# Mutating a minibinder against a plasmid maintenance system killer protein

The target was the plasmid maintenance system killer protein from Lactobacillales.

Target sequence: MEYFGETVKLTKVLNDARLRVKKFGSDHSKRIGQRLSEFESASTLDDISRLPPARLHPLHGNYDNHFAVDVGPNWRMIIEGYDRFDELTTKPADAVTIVIVKIEDYH

Starting binder sequence: DAERKRKLLKEFRYNIKRRKRKMEKDPEKATDEDFAEIRALWYELQYMRKNSNRYSDAEFDAWAKRFNKELNEIEEAVESR

Computed backbone of the complex, before any changes:
């Protein structure tokens, strides 16, 4: 699958390991890189593991229609999936492009 | 090259669609003028998706930098209200 950041700036950070380390630290950068490699290898979002370490799961409330994956203890990557018609989808099997919305420490 | 341009145009498509959706969910901050600016950028993007092969890499990159700057300016203006 292709992935993009919510902004061009975020996409540049995601695609440059040195910028990732600078922004998120070495350990989180490594885990972010693992998640991005998993997205690249997957055909749809349905191929992403619901088990640790990725632990793909839907979000609700303020992030309704979003998913998250883990990128370390208490850290998550919030994403949206888009279908083959470039429309937002909440069905992992239909999602063929990922937009990364935010990477955050959550508690 | 053509693959790099294709990916960037696709990225811009998602960025602009997300911006529009965020503005629709926050009508107290987003004005009719903001939506008109987004619509203008959308038409500009559709033109470049069809016509990017008519431009040098340098011309395309200059356009892409301006497109991204204008989209970010709309976001900053909306969020500042």

All structures and binding outcomes here were predicted by computation, not measured in an experiment.

## Trial 1: K7->V

K7->V was a predicted loss for binding against the starting design, which served as the reference. In the binder's first helix, K7 had only grazed target E2 and F4, so its contacts did not explain the loss. The valine variant could not be placed reliably on the target.

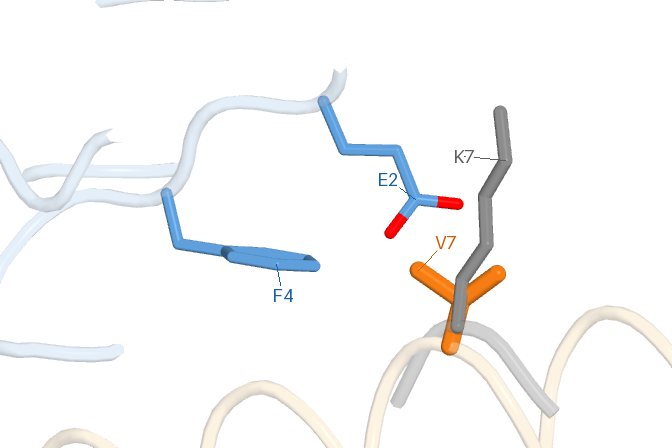
Binder K7->V beside target E2 and F4, with the old side chain gray, the new one orange and target residues blue. Each close-up shows one of several predicted models, with close polar atoms joined by dashes; the text counts only contacts that most of the models share.

## Trial 2: K17->R

Basically, K17->R pushed predicted binding downward. Binder K17, also in the first helix, had formed a salt bridge with E87 in a target loop. Arginine kept the charge but gave no dependable complex, suggesting that side-chain shape mattered too.

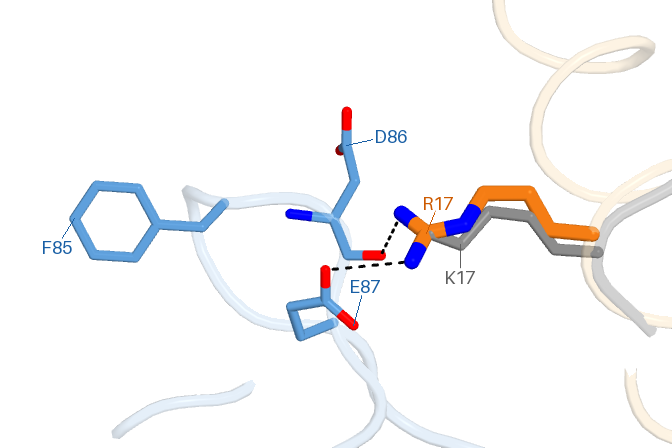
Binder K17->R with target F85, D86 and E87.

## Trial 3: R21->V

My read on the prediction for R21->V was probably a large loss in affinity. Further along the first helix, binder R21 had made a salt bridge to target E80 and a hydrogen bond to target Y82. A short, nonpolar valine side chain could supply neither, which may be why its binding position was uncertain.

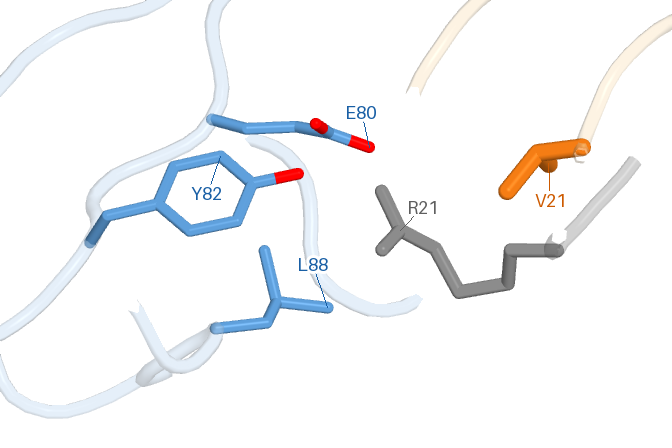
Binder R21->V with target E80, Y82 and L88.

## Trial 4: R18->M

R18->M left the binder's modelled hold on the target much looser than the reference's. From the first helix, R18 had paired with target E6 and E80 while resting against E6 and V101. Methionine offered length without charge and yielded no trustworthy arrangement, pointing to a need for those salt bridges.

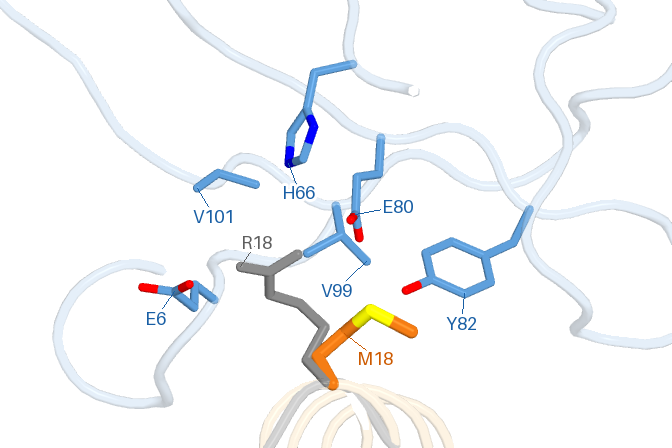
Binder R18->M laid onto the reference's pose, near target E6, E80 and V101.

## Trial 5: Y14->G

As a result of Y14->G, predicted affinity decreased sharply. Binder Y14 had nestled among target F4, Y82, D86, T97 and V99, hydrogen bonding to D86. The variant had no reliable placement. Glycine probably left this largely nonpolar patch uncovered and may also have destabilized the first helix.

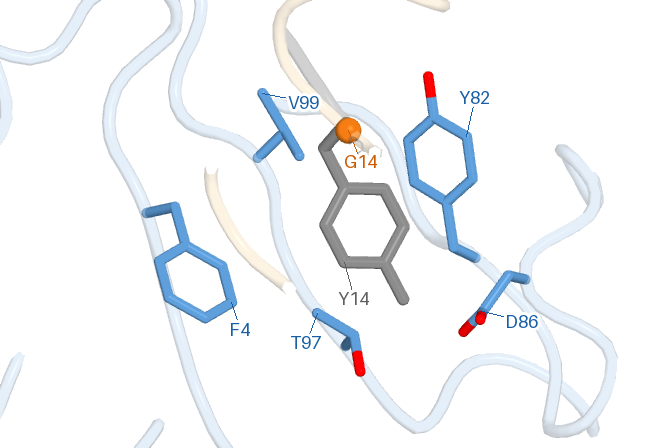
Binder Y14->G laid onto the reference's pose, near target F4, Y82 and D86.

## Trial 6: R18->K

R18->K was a large predicted loss for binding, with no convincing complex. Positive charge alone was apparently insufficient. Arginine's broad guanidinium group had engaged target E6 and E80 together, something lysine's single amino group would probably do less well.

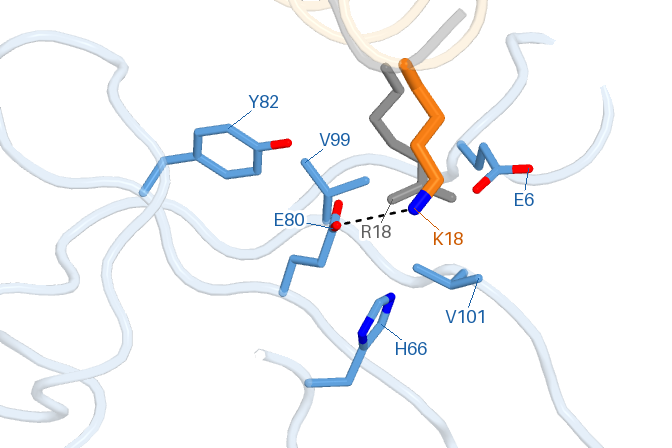
Binder R18->K with target E6, E80 and V101.

## Trial 7: R18->N

R18->N pushed computed binding far downward and left the binder's position unresolved. Asparagine was polar, but neutral and much shorter than arginine, so it probably could not span the target's E6 and E80.

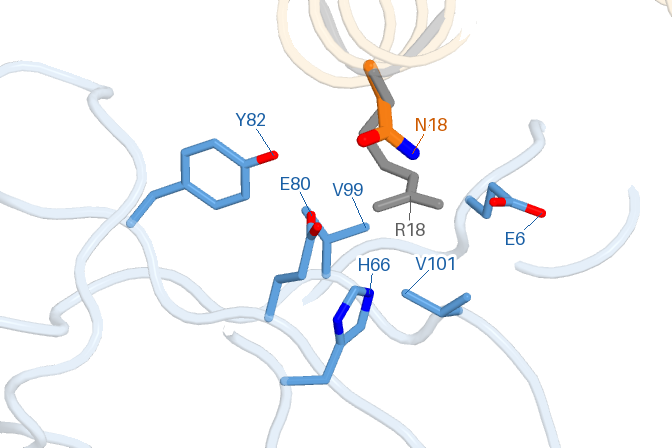
Binder R18->N laid onto the reference's pose, near target E6 and E80.

## Trial 8: R18->Q

I read the prediction for R18->Q as a probable steep loss in affinity. Glutamine had more reach than asparagine, yet again no settled complex emerged. A neutral hydrogen-bond donor seemed a poor substitute for the salt bridges to target E6 and E80.

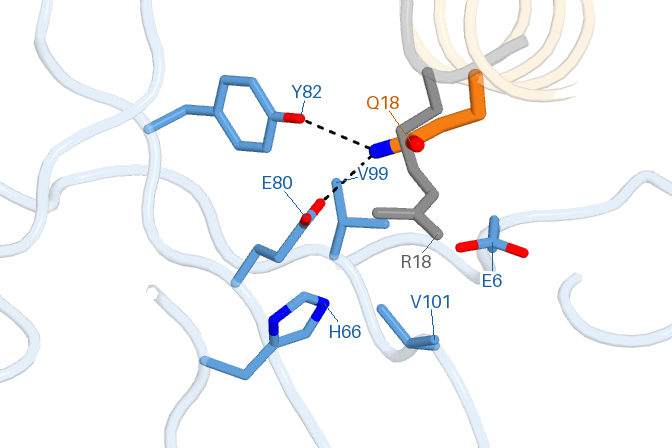
Binder R18->Q with target E6, E80 and Y82.

## Trial 9: R18->H

R18->H left the predicted hold looser than the reference's. Histidine, short and mostly uncharged at neutral pH, was unlikely to preserve the bridges to target E6 and E80. It cost less than the earlier replacements here, but there was no reliable structure to show why.

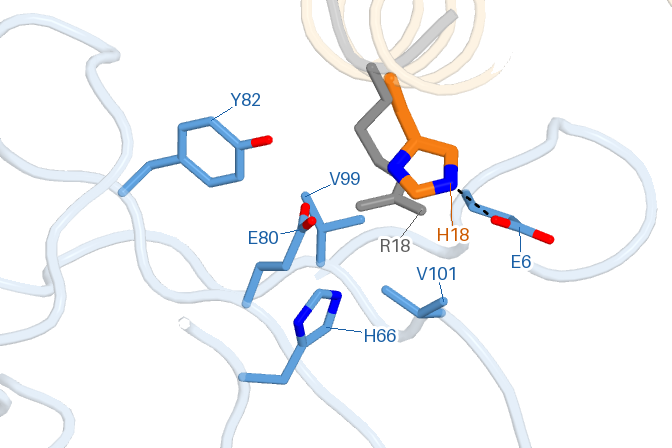
Binder R18->H with target E6, H66 and E80.

## Trial 10: K10->Y

With K10->Y, expected affinity decreased greatly. In the first helix, binder K10 had done two jobs, pairing with target E2 and leaning on target F4. Tyrosine removed the charge and added a rigid ring. Either could have hurt, and the variant's placement was too uncertain to tell.

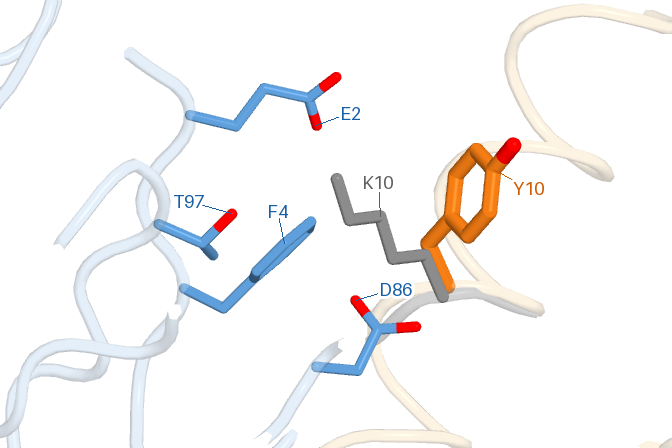
Binder K10->Y with target E2, F4, D86 and T97.

## Trial 11: N68->D

N68->D was binding-neutral in the prediction. In the binder's third helix, both of these similarly sized residues lay against target V8, so the contact seemed to tolerate a charge. Binder K17 gained a hydrogen bond to the backbone of target D86, without evident benefit. The starting design remained the reference.

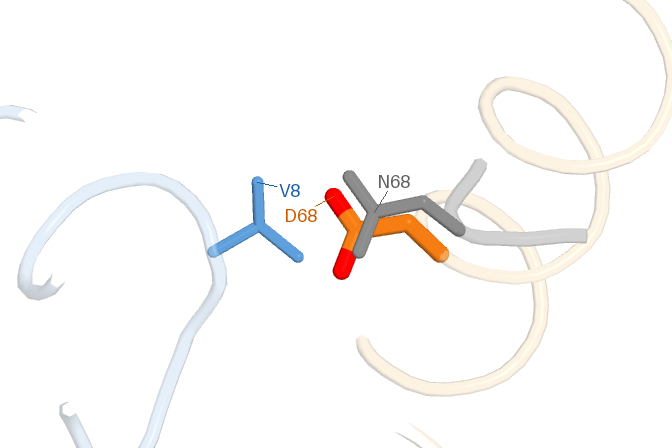
Binder N68->D with target V8.

## Trial 12: N15->M

Basically, N15->M pushed predicted binding far upward. In the first helix, N15 had only skimmed target G5, E6, T7 and V8, whereas methionine settled against V8. A flexible nonpolar side chain plausibly suited that valine better than a polar amide.

The gain came even though binder F12 lost its contact with target V8, and binder R18 its contact with target V101. This variant became the reference.

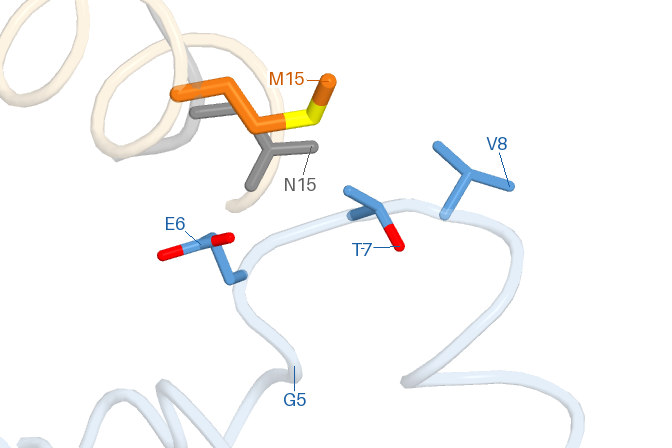
Binder N15->M with target G5, E6, T7 and V8.

## Trial 13: Y14->F

My read on Y14->F was probably no real difference in predicted affinity from the new reference. Phenylalanine kept the packing against target F4, Y82, D86, T97 and V99 but lost the hydrogen bond to D86. Tyrosine's hydroxyl therefore appeared dispensable. The mutation was not carried forward.

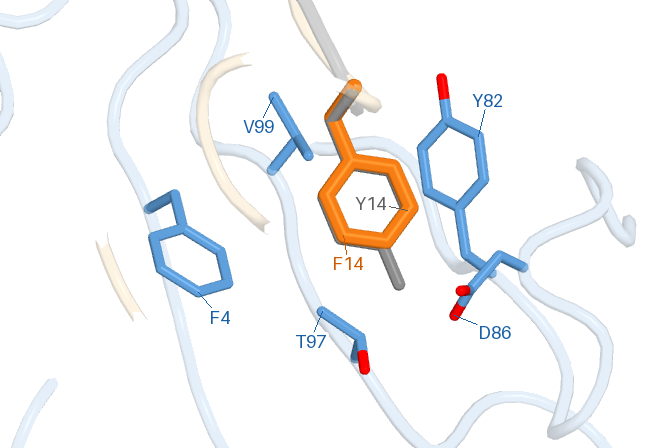
Binder Y14->F with target F4, Y82, D86, T97 and V99.

## Trial 14: R18->Y

R18->Y left the modelled grip far looser than the reference's. The ring lay against target E6, E80 and V101, and binder M15 gained contact with target T7, but the salt bridges to E6 and E80 disappeared. Extra packing apparently could not replace charge pairing at this acidic site.

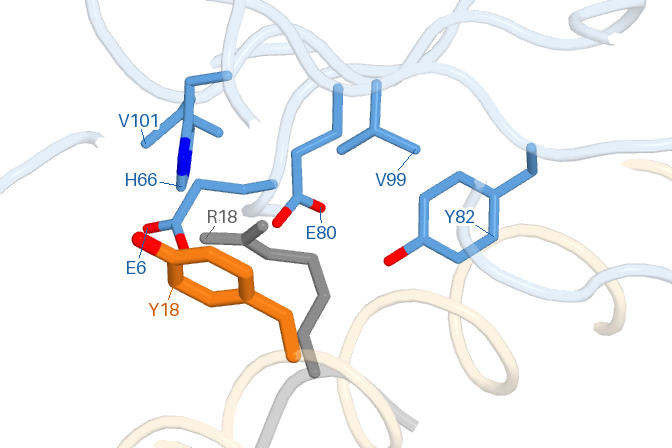
Binder R18->Y with target E6, E80 and V101.

## Trial 15: E11->M

After E11->M, predicted affinity held. Like the glutamate it replaced in the first helix, methionine contacted target F4, V8 and T11, though without the hydrogen bond to T11. Packing thus seemed to matter more than polarity here. Elsewhere, binder R13 gained packing against target D86 and binder M15 lost its contact with target V8. The reference kept E11.

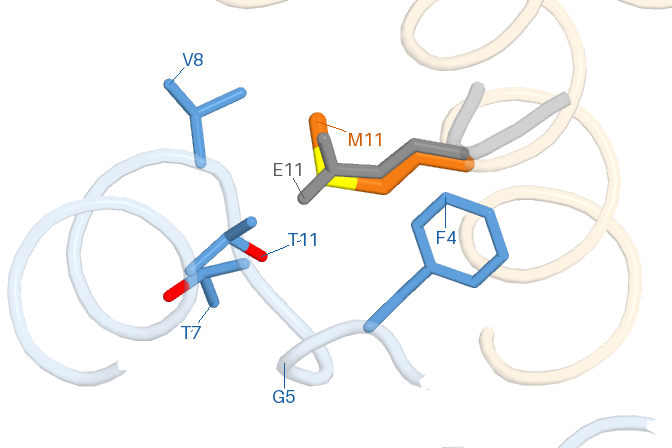
Binder E11->M with target F4, V8 and T11.

## Trial 16: K7->R

K7->R was computed to be binding-neutral and was not kept. Arginine formed a salt bridge with target E2, which lysine had only brushed, yet the new bridge brought no clear advantage. Taken with the valine result, this suggested that either long, positive side chain would serve.

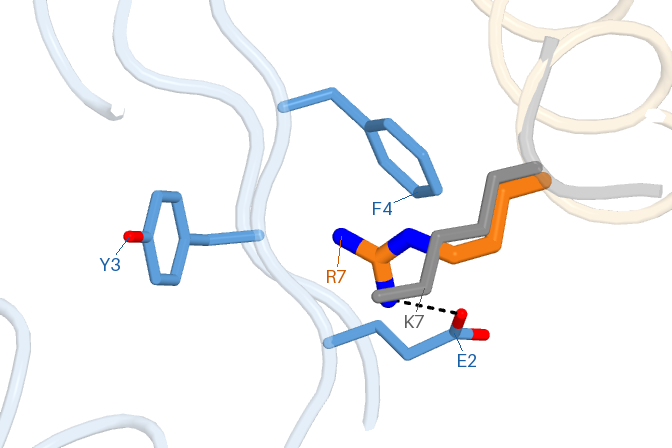
Binder K7->R with target E2, Y3 and F4.

## Trial 17: Y14->D

Y14->D drove predicted binding steeply downward, leaving no dependable complex. Aspartate lacked the nonpolar bulk that had covered target F4, Y82 and V99. It would also have brought a negative charge near target D86, probably adding repulsion to the loss of packing.

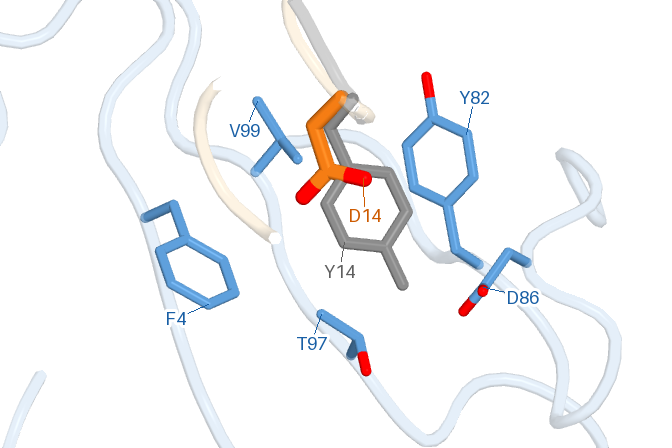
Binder Y14->D laid onto the reference's pose, near target F4, Y82 and D86.

## Trial 18: Y14->L

My read on the prediction for Y14->L was probably a gain in affinity. Leucine still touched target F4, Y82 and D86, but gave up T97, V99 and the hydrogen bond to D86. Meanwhile, binder K10 gained a salt bridge with target D86 and contact with T97, and binder R18 shifted its packing from target E6 to Y82.

The smaller side chain may have preserved the essential nonpolar contact while making room for its neighbors. This variant, carrying M15 and L14, became the reference.

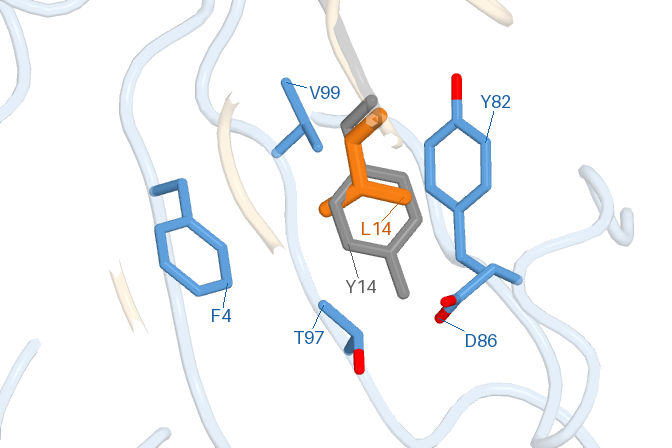
Binder Y14->L with target F4, Y82, D86, T97 and V99.

## Trial 19: R13->L

R13->L left the predicted hold as it was in the reference. This first-helix position traded a salt bridge with target D86 for simple packing against it, while binder L14 exchanged contact with target D86 for V99. The bridge may have been expendable because binder K10 also paired with that aspartate. The mutation was not retained.

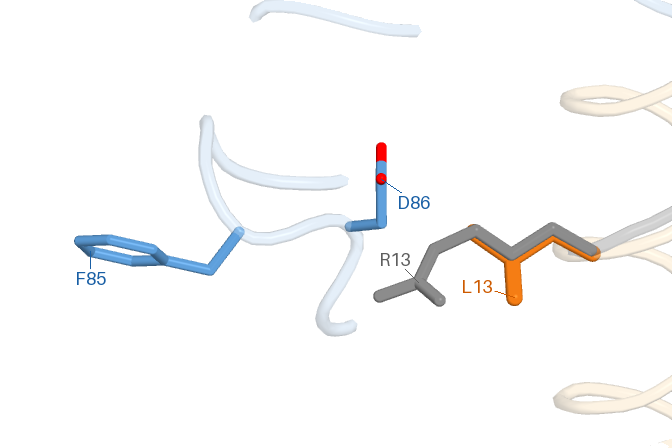
Binder R13->L with target F85 and D86.

## The final design and what the predictions favored

The best design carried N15->M and Y14->L. It had a confidently modelled interface and was predicted to bind far better than the starting design.

Final binder sequence: DAERKRKLLKEFRLMIKRRKRKMEKDPEKATDEDFAEIRALWYELQYMRKNSNRYSDAEFDAWAKRFNKELNEIEEAVESR

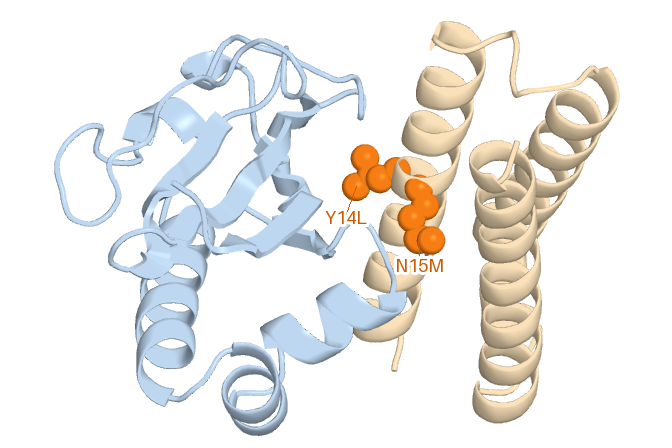
The whole final complex, with the target pale blue, the binder pale orange and the changed side chains, L14 and M15, as orange spheres.

The predictions favored a first helix with nonpolar side chains at its center. Binder position 14 needed hydrophobic bulk against target F4 and Y82, with leucine ahead of tyrosine and phenylalanine. Methionine at binder position 15 gave the largest gain, although its contact with target V8 did not persist in the final model, so that contact was at most a partial explanation.

Around this center, the predictions favored positive side chains facing the target's acids: binder K10 for target E2 and D86, binder K17 for target E87, binder R18 for target E6 and E80, and binder R21 for target E80. The binder tolerated K7->R, E11->M, R13->L and N68->D, without clear benefit.

The binder changes to avoid, by these predictions, were glycine or aspartate at 14, valine at 7 or 21, tyrosine at 10, and every tested replacement of R18. Even swapping lysine and arginine was unfavorable at 17 and 18, where this target appeared to want a particular shape as well as a positive charge.